# Editing a minibinder against a Thalassospira acetyltransferase

The starting design is a helical minibinder of 90 residues: SMFEIQKDSFERLFSSLQKTDNPELVASFLAQLFKIVKQLGRSARRYARRDPELARRDAEAAKEYLGRVVAWVRENPGAARRAARAARRR

Its target is a GNAT family acetyltransferase from Thalassospira, possibly a single domain of it: MTTTPQTNQTPAPAANPKSAPRTATLEDIPALTQLWQDTGLYRPYNPPAWDVRFAIEATDATLFVWEDNSNNIIGSVMAGHDGHRGWVYYLAVAPSVQKSGLGRKLMDIGEGWLRDQGVWRMQLMVRSENSRTQDFYRHLGYRALDVTVMQKDIDTPPIERPEL

Predicted structure:
């Protein structure tokens, strides 16, 4: 599910973001794994290599990365649609650049891509207790819906054995 | 712009396609290249009435990019066939 920690943690020395993002490549998997671990988005049953490969190969999905001027990946956003609604997963901003406005820029890029693909409405999920992330999206014009998400595991997770 | 991101992605992927004979990588690069063509085509259709100049730019790019990918496939039929087998295995 898509959660984006927008924290007020003291960042490492400032990184200077490049002026534009790019589409991810398979070579980005290790850096994206680290970014997603650092931002609370990593789960062992969602191998990043599988999610990255799908997002870059599937027609109805995409994955953008944002680099700093030293070519470190400091942000990501995965967007896609099912022909009915758009969705976003893996919105991540490295702790070192949390107050830089990069999360907004990443969402703008994901929304722009979806708009170009014909999507007029998109949705995402935020845990109910994560008020900080909810406030981030509200400032971007998103509204909470009064719905319940129902989940069922219809097969075994990709990792054959769970974490000990 | 979104167009510049797609253009950069296409050029990087097309360059990478020419540097490998690994069937798994060739299959991935071809999938990604055709995806860019399809996405530009969708954008062109979406903007055909709303922004005709944008639509024409995207349609022309889609045509050019498709032509380049198809030409590569015609000139590399063995590599393309091996990549198709690799993609089917997945």
């Amino acid at each position: 599910m898509t959660t984006t920690p927008q924290t007020n943690q003291t960042p490492a020395p400032a990184a200077n973001p490049k002026s534009a993002p790019r589409t991810a490549t398979l070579e980005d998997i290790p850096a994206l794994t680290q970014l997603w671990q650092d931002t609370g988005l990593y789960r062992p049953y969602n191998p990043p290599a599988w999610d990255v490969r799908f997002a870059i190969e599937a027609t109805d999905a995409t994955l953008f990365v944002w680099e700093d001027n030293s070519n470190n990946i400091i942000g990501s956003v995965m967007a896609g649609h099912d022909g009915h609604r758009g969705w976003v997963y893996y919105l991540a901003v490295a702790p070192s650049v949390q107050k830089s406005g990069l999360g907004r820029k990443l969402m703008d890029i994901g929304e722009g891509w979806l708009r170009d693909q014909g999507v007029w409405r998109m949705q995402l999920m935020v845990r109910s207790e994560n008020s900080r992330t909810q406030d981030f999206y509200r400032h971007l014009g998103y509204r909470a819906l009064d719905v319940t998400v129902m989940q069922k595991d219809i097969d075994t997770p990709p990792i054959e054995r769970p974490e000990l | 712009s979104m167009f510049e991101i797609q253009k950069d992605s296409f050029e990087r992927l097309f360059s990478s396609l020419q540097k490998t004979d690994n069937p798994e990588l060739v299959a991935s690069f071809l999938a990604q290249l055709f995806k860019i063509v399809k996405q530009l085509g969708r954008s062109a259709r979406r903007y055909a009435r709303r922004d005709p100049e944008l639509a024409r730019r995207d349609a022309e790019a889609a045509k050019e990019y498709l032509g380049r990918v198809v030409a590569w496939v015609r000139e590399n039929p063995g590599a393309a066939r091996r990549a198709a087998r690799a993609a089917r295995r997945r």

All structures and binding changes here are computed, and none has been confirmed by measurement.

On the binder's helix 1, M2 and I5 settle into a largely hydrophobic patch around target F64, I109 and W113. Helix 2 supplies a longer, more polar edge. Binder K35 hydrogen-bonds to the backbone of target A55, I56, A58 and A61, binder R42 forms a salt bridge with target D60, and binder R46 hydrogen-bonds to the backbone of target R115. At the binder's tail, R90 pairs with target E57.

## Q6L and S43A

Relative to the starting design, this pair is predicted to benefit binding. Binder S43 only grazes target D116, whereas alanine rests against it. L6 gives up a marginal contact with target W113, and binder S9 gains hydrogen bonds to target T23, although Q32 and K35 lose some packing. Both new residues suit a helix and may adjust how the binder sits, but neither can be credited alone. Both are carried forward in the running best.

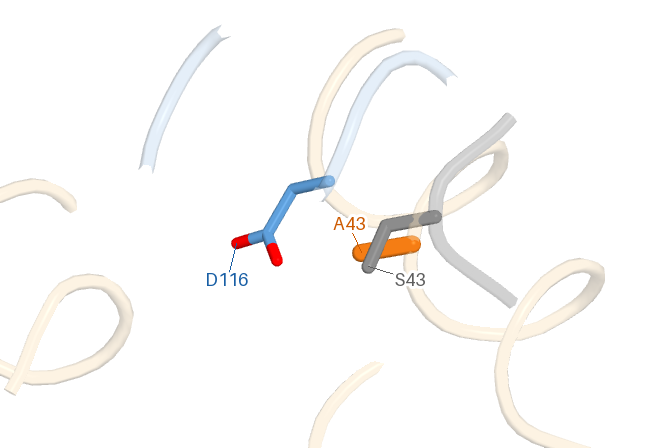
S43A beside target D116, with the old side chain gray, the new one orange and the target blue. Here and below, any dashes link polar atoms that lie close in one sampled model; some don't hold up in repeat predictions, and the text doesn't count them.

## R12K, E24D, L25A and R42D

Our model suggests that these edits greatly hinder recognition of the target. The shorter D24 loses the salt bridge to target R53, and A25 no longer reaches target L26 and E27. R42D replaces the positive partner of target D60 with an acid, removing another bridge. Any of these losses could contribute, and the edits are dropped.

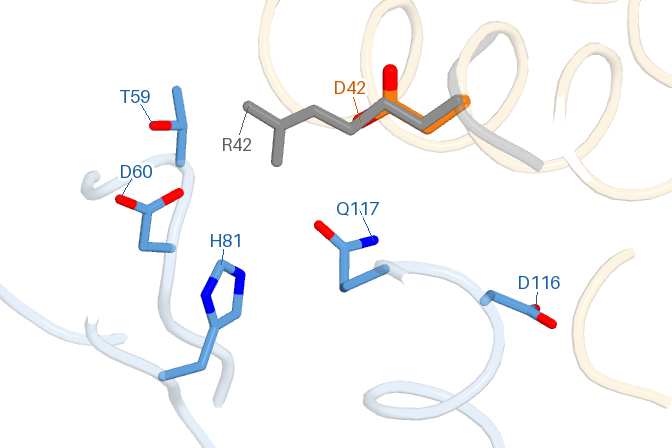
R42D near target D60, D116 and Q117.

## F29L and R46Y

Benchmarked against the running best, this variant ranks far lower for predicted binding. Binder F29 lies against target T25, a contact the smaller leucine does not maintain. Y46 still touches target R115 and D116 but lacks arginine's backbone hydrogen bond. Helix 2 also loses packing on target L26, suggesting that it loosens in several places.

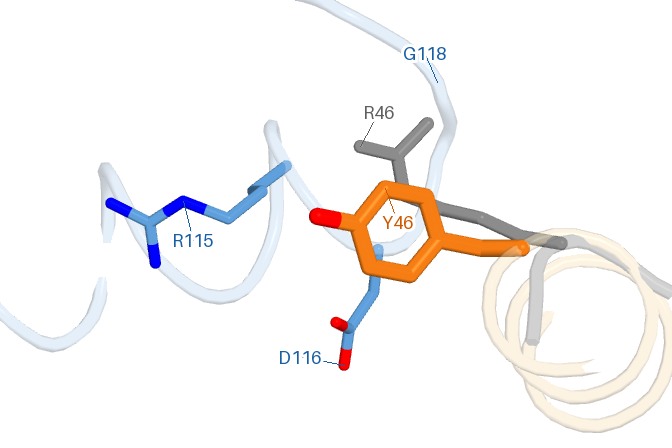
R46Y beside target R115, D116 and G118.

## R46Y and R85E

Bearing these substitutions, the binder is expected to bind less strongly than the running best. Tyrosine again forfeits the hydrogen bond to target R115. Binder position 85 has no stable target contact before or after, so R46Y is the more obvious suspect, though an indirect effect of the charge reversal remains possible.

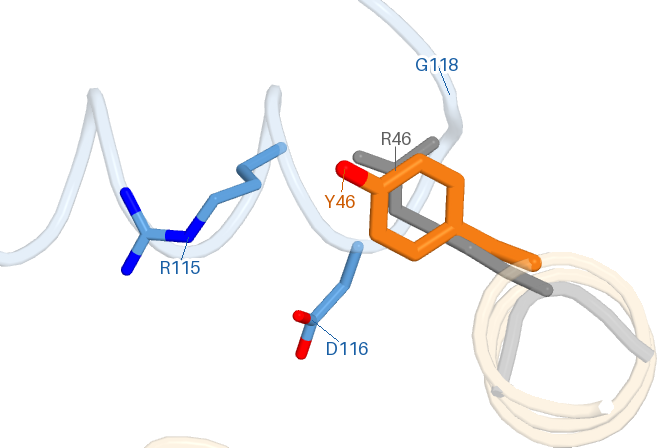
Arginine and tyrosine at the R46Y site, with target R115, D116 and G118.

## S9T, L13F, Q32E and R90Y

Computed affinity after these edits stands far below that of the running best. The variant cannot be placed reliably on the target, so only the old contacts are known. Binder S9 and L13 lie near target T23, where added bulk may fit poorly, and tyrosine cannot reproduce the salt bridge from binder R90 to target E57.

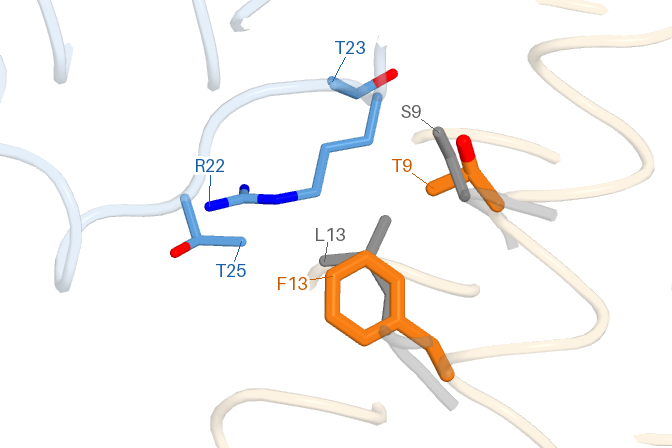
S9T and L13F near target R22, T23 and T25.

## L13Y and E24D

For this variant, predicted affinity declines steeply, and no dependable binding arrangement emerges. Binder L13 only brushes target T23 and T25, but that need not mean there is room for an aromatic ring. Shortening binder E24 may also put target R53 out of reach.

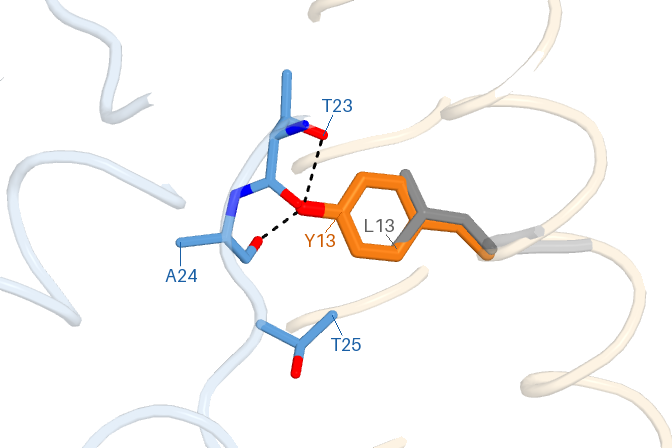
L13Y near target T23, A24 and T25.

## E24K and R90P

Relative to the running best, this pair is predicted to be detrimental to binding. K24 trades the salt bridge with target R53 for contact with target E163 and L164, while P90 loses the bridge to target E57. The new contacts apparently do not make up for the lost charge pairs.

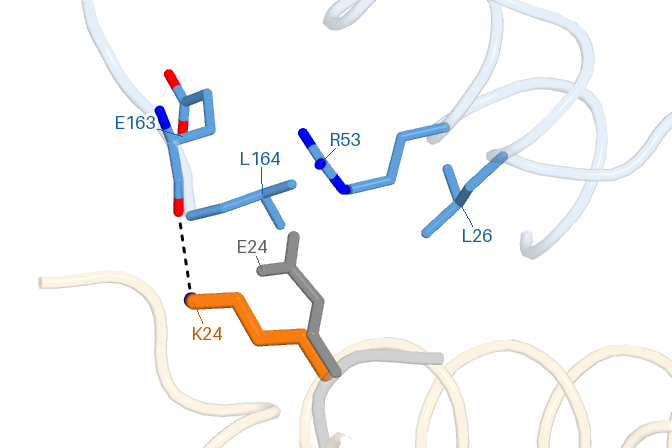
E24K with target L26, R53, E163 and L164.

## R12H and A31S

Our model suggests that these edits leave recognition about the same. H12 stays against target R22 without arginine's like-charge encounter, while S31 makes less contact with target E57 than alanine does. Small gains and losses may cancel, and the edits are not kept.

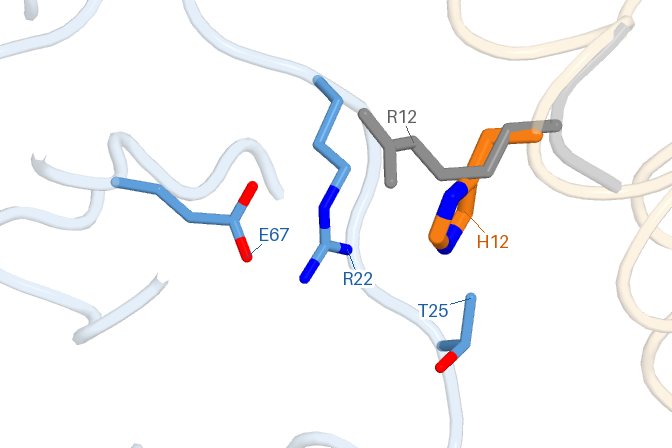
R12H near target R22, T25 and E67.

## E24A and A31D

Compared with the running best, this variant ranks much lower for modelled binding. A24 cannot form the salt bridge with target R53, and D31 puts a negative charge beside target E57, where alanine had packed. Losing an attraction while adding a repulsion plausibly explains the drop.

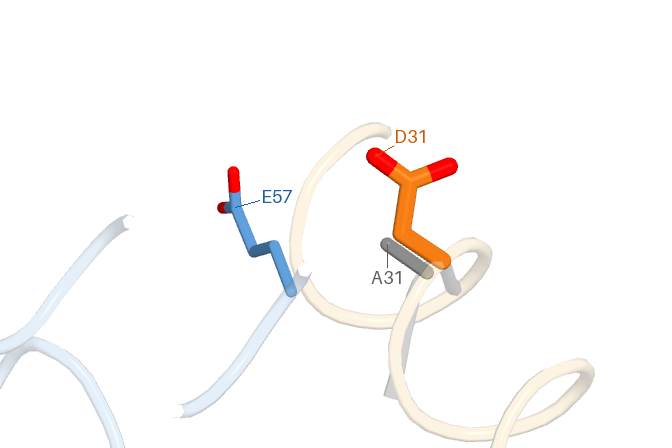
A31D beside target E57.

## M2Y, S9D, R12D and R42K

With these substitutions, the binder is expected to bind far less strongly, and its position on the target becomes uncertain. A rigid tyrosine may fit among target F64, I109 and W113 less well than flexible methionine. The other edits alter the partners of target T23, R22 and D60, so no single cause stands out.

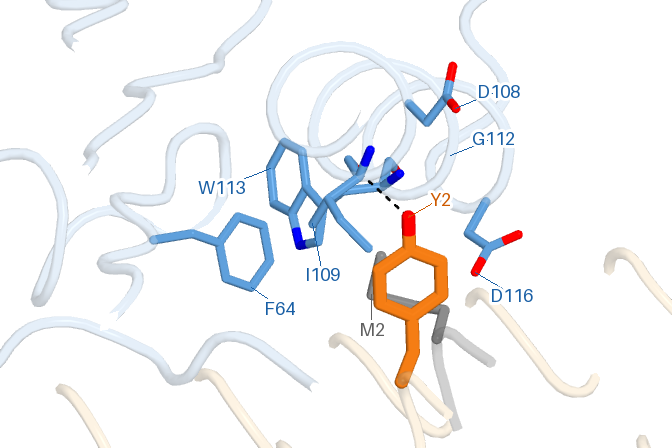
M2Y among target F64, I109, G112 and W113.

## E24D, K38E, Y47D and R90K

Predicted affinity after these edits falls below that of the running best. K90 preserves the salt bridge to target E57, but D24 loses target R53 and D47 loses the hydrogen bond to target D116. Binder R42 also parts from target D60. Adding acids along this already acidic stretch of the target is probably unfavorable.

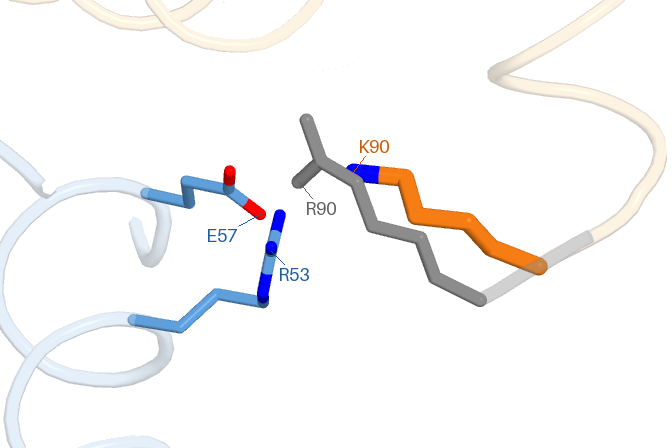
R90K with target R53 and E57.

## D8N, L13I, Y65F and V73M

For this variant, computed affinity improves. The β-branched I13 packs against target T25, which leucine only skims, and binder Q32 gains contact there too, although packing on target T59 and a hydrogen bond to target T23 are lost. Binder N8, F65 and M73 make no lasting target contact. L13I offers the most direct explanation, but the others could act through the fold or overall charge. All four are carried forward in the new running best.

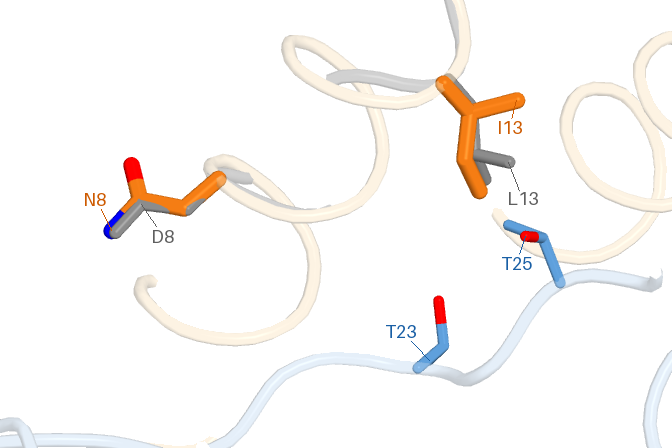
L13I and D8N, with target T23 and T25.

## M2I, A27S, A43S and R46Y

Relative to the new running best, this set is predicted to be roughly neutral for binding. I2 keeps most of the hydrophobic patch but loses target F64, S27 stays off the interface, and S43 rests on target D116. Y46 again lacks the backbone hydrogen bond, so that loss is not always decisive. Gains at binder S9 and K35 may offset it here. The edits are not kept.

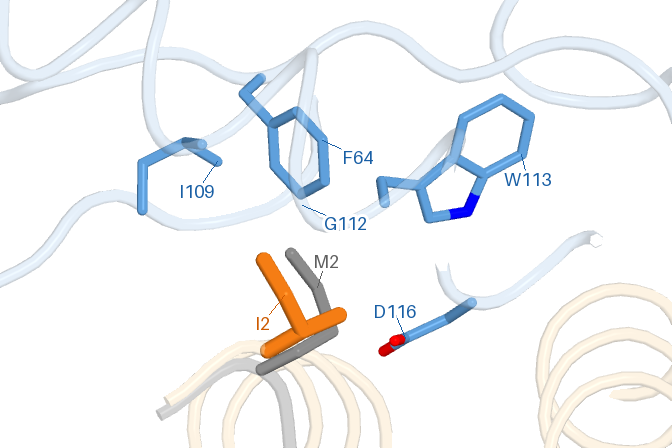
M2I among target F64, I109, G112 and W113.

## I13F, R42Q, A43G and R90W

Our model suggests that these edits severely hinder recognition, and it finds no reliable placement. Neutral Q42 and W90 cannot keep the salt bridges to target D60 and E57. Glycine may destabilize helix 2, and F13 again brings a ring to the position facing target T25.

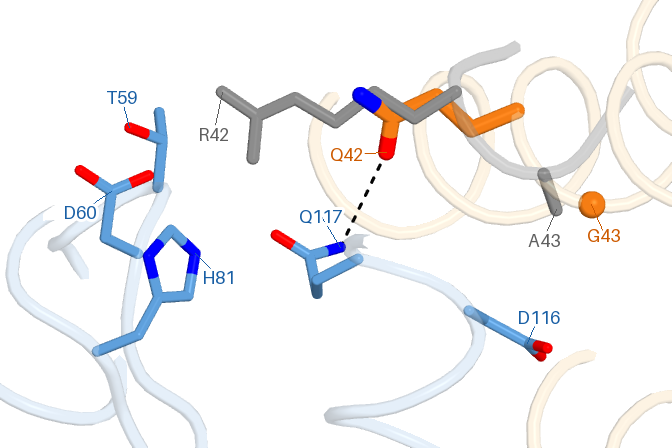
R42Q and A43G near target D60, D116 and Q117.

## I5L, K35R, R42T and R46Y

Set against the running best, this variant ranks far lower for predicted binding, with no well-defined complex. Binder K35 bonds to a cluster of target backbone groups, which may suit its compact amine better than arginine's broad tip. The partners of target F64, D60 and R115 change too, so this remains an inference.

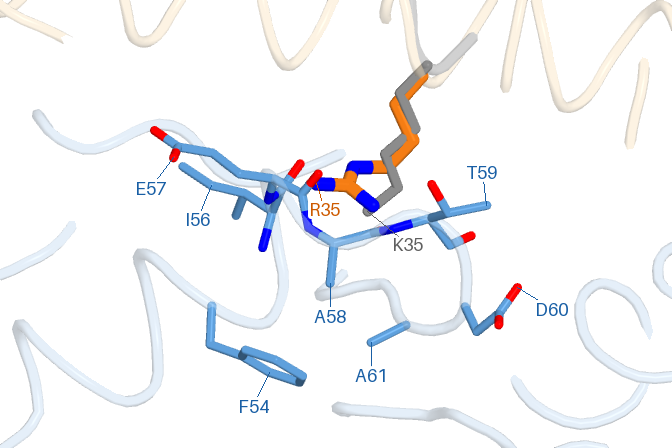
K35R laid onto the earlier design's pose, near target I56, A58, T59 and A61.

## K38I and R46Y

Carrying these substitutions, the binder is expected to bind much less strongly, and its placement is unresolved. Binder K38 scarcely meets target T59, and R46Y has already appeared in a neutral variant. The old contacts therefore do not explain the size of this drop.

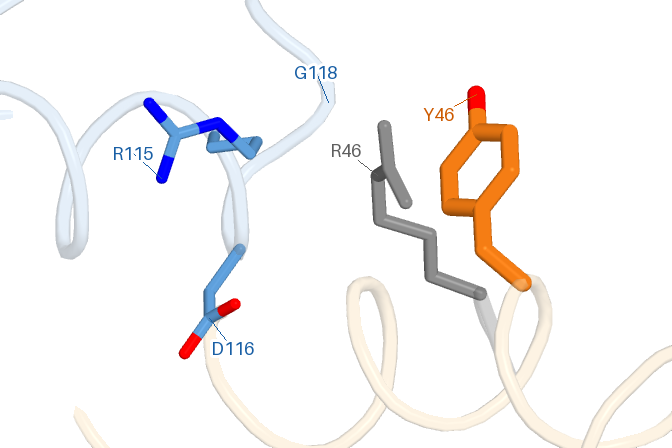
R46Y laid onto the earlier design's pose, beside target R115, D116 and G118.

## S9T, S28G, Q39R and R46F

Modelled affinity after these edits lies far below that of the running best, without a trustworthy bound structure. The replaced residues hydrogen-bond to target T23, E57, W113 and R115, respectively. Glycine and phenylalanine offer no side-chain hydrogen bonds, and arginine may be too long for glutamine's place.

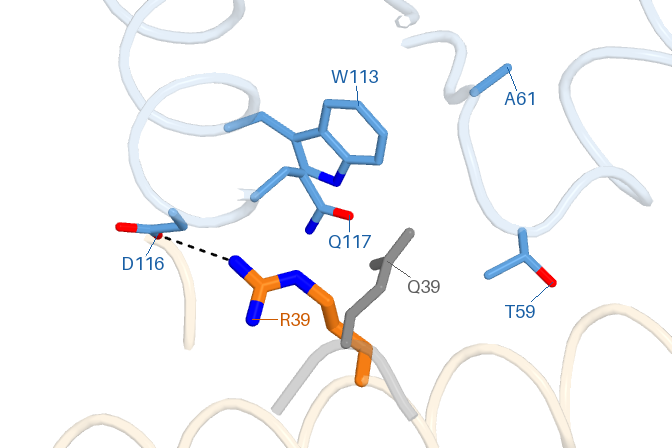
Q39R near target T59, W113 and Q117.

## S9N, R12E, I13V and K38P

For this variant, predicted affinity declines sharply, and the model cannot settle on a binding mode. E12 could in principle attract target R22. However, proline probably distorts helix 2, while N9 and V13 may disturb the fit against target T23 and T25.

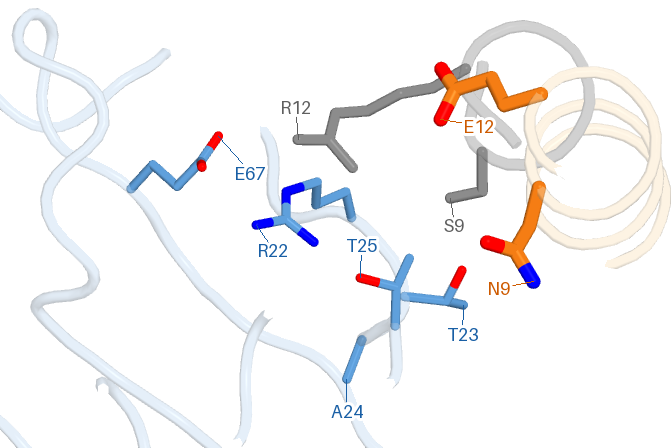
S9N and R12E near target R22, T23 and E67.

## The resulting design

The overall best carries Q6L, D8N, L13I, S43A, Y65F and V73M. It ranks far above the start for predicted binding, and its interface is modelled with confidence.

Its sequence is: SMFEILKNSFERIFSSLQKTDNPELVASFLAQLFKIVKQLGRAARRYARRDPELARRDAEAAKEFLGRVVAWMRENPGAARRAARAARRR

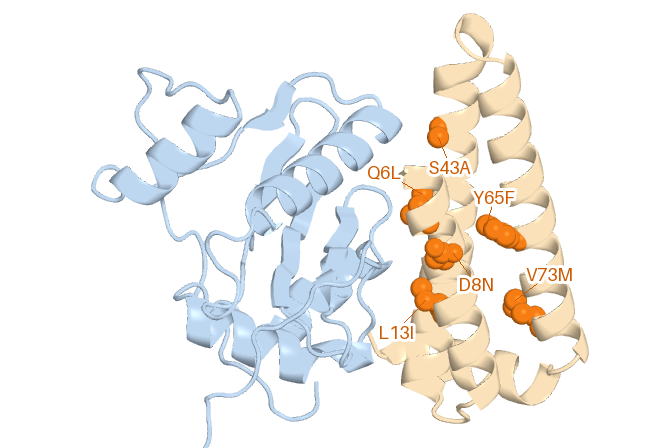
The whole final complex, with the target pale blue, the binder pale orange and side chains that differ from the start as orange spheres.

## What this target wants from a binder

Every variant combines edits, so preferences at single positions are inferred. On binder helix 1, the predictions favor nonaromatic hydrophobic residues at positions 2 and 5 against target F64 and I109, a small serine at 9 to hydrogen-bond with target T23, and isoleucine at 13 against target T25.

Elsewhere they favor complementary charges with enough reach: binder E24 for target R53, binder R42 for target D60, and a positive residue at binder 90 for target E57. Binder K35 and R46 donate hydrogen bonds to the target backbone, and binder S28, Q32, Q39 and Y47 add further polar links. Binder L25 and F29 supply hydrophobic bulk against target T25 to E27.

The predictions disfavor variants with an aromatic ring at binder 13, a larger residue at 9, a shortened or missing acid at 24, acids at 31, 42 or 47, or glycine or proline within helix 2. Aromatic replacements for binder R46 usually, though not always, accompany weaker predicted binding, so arginine is the favored choice there.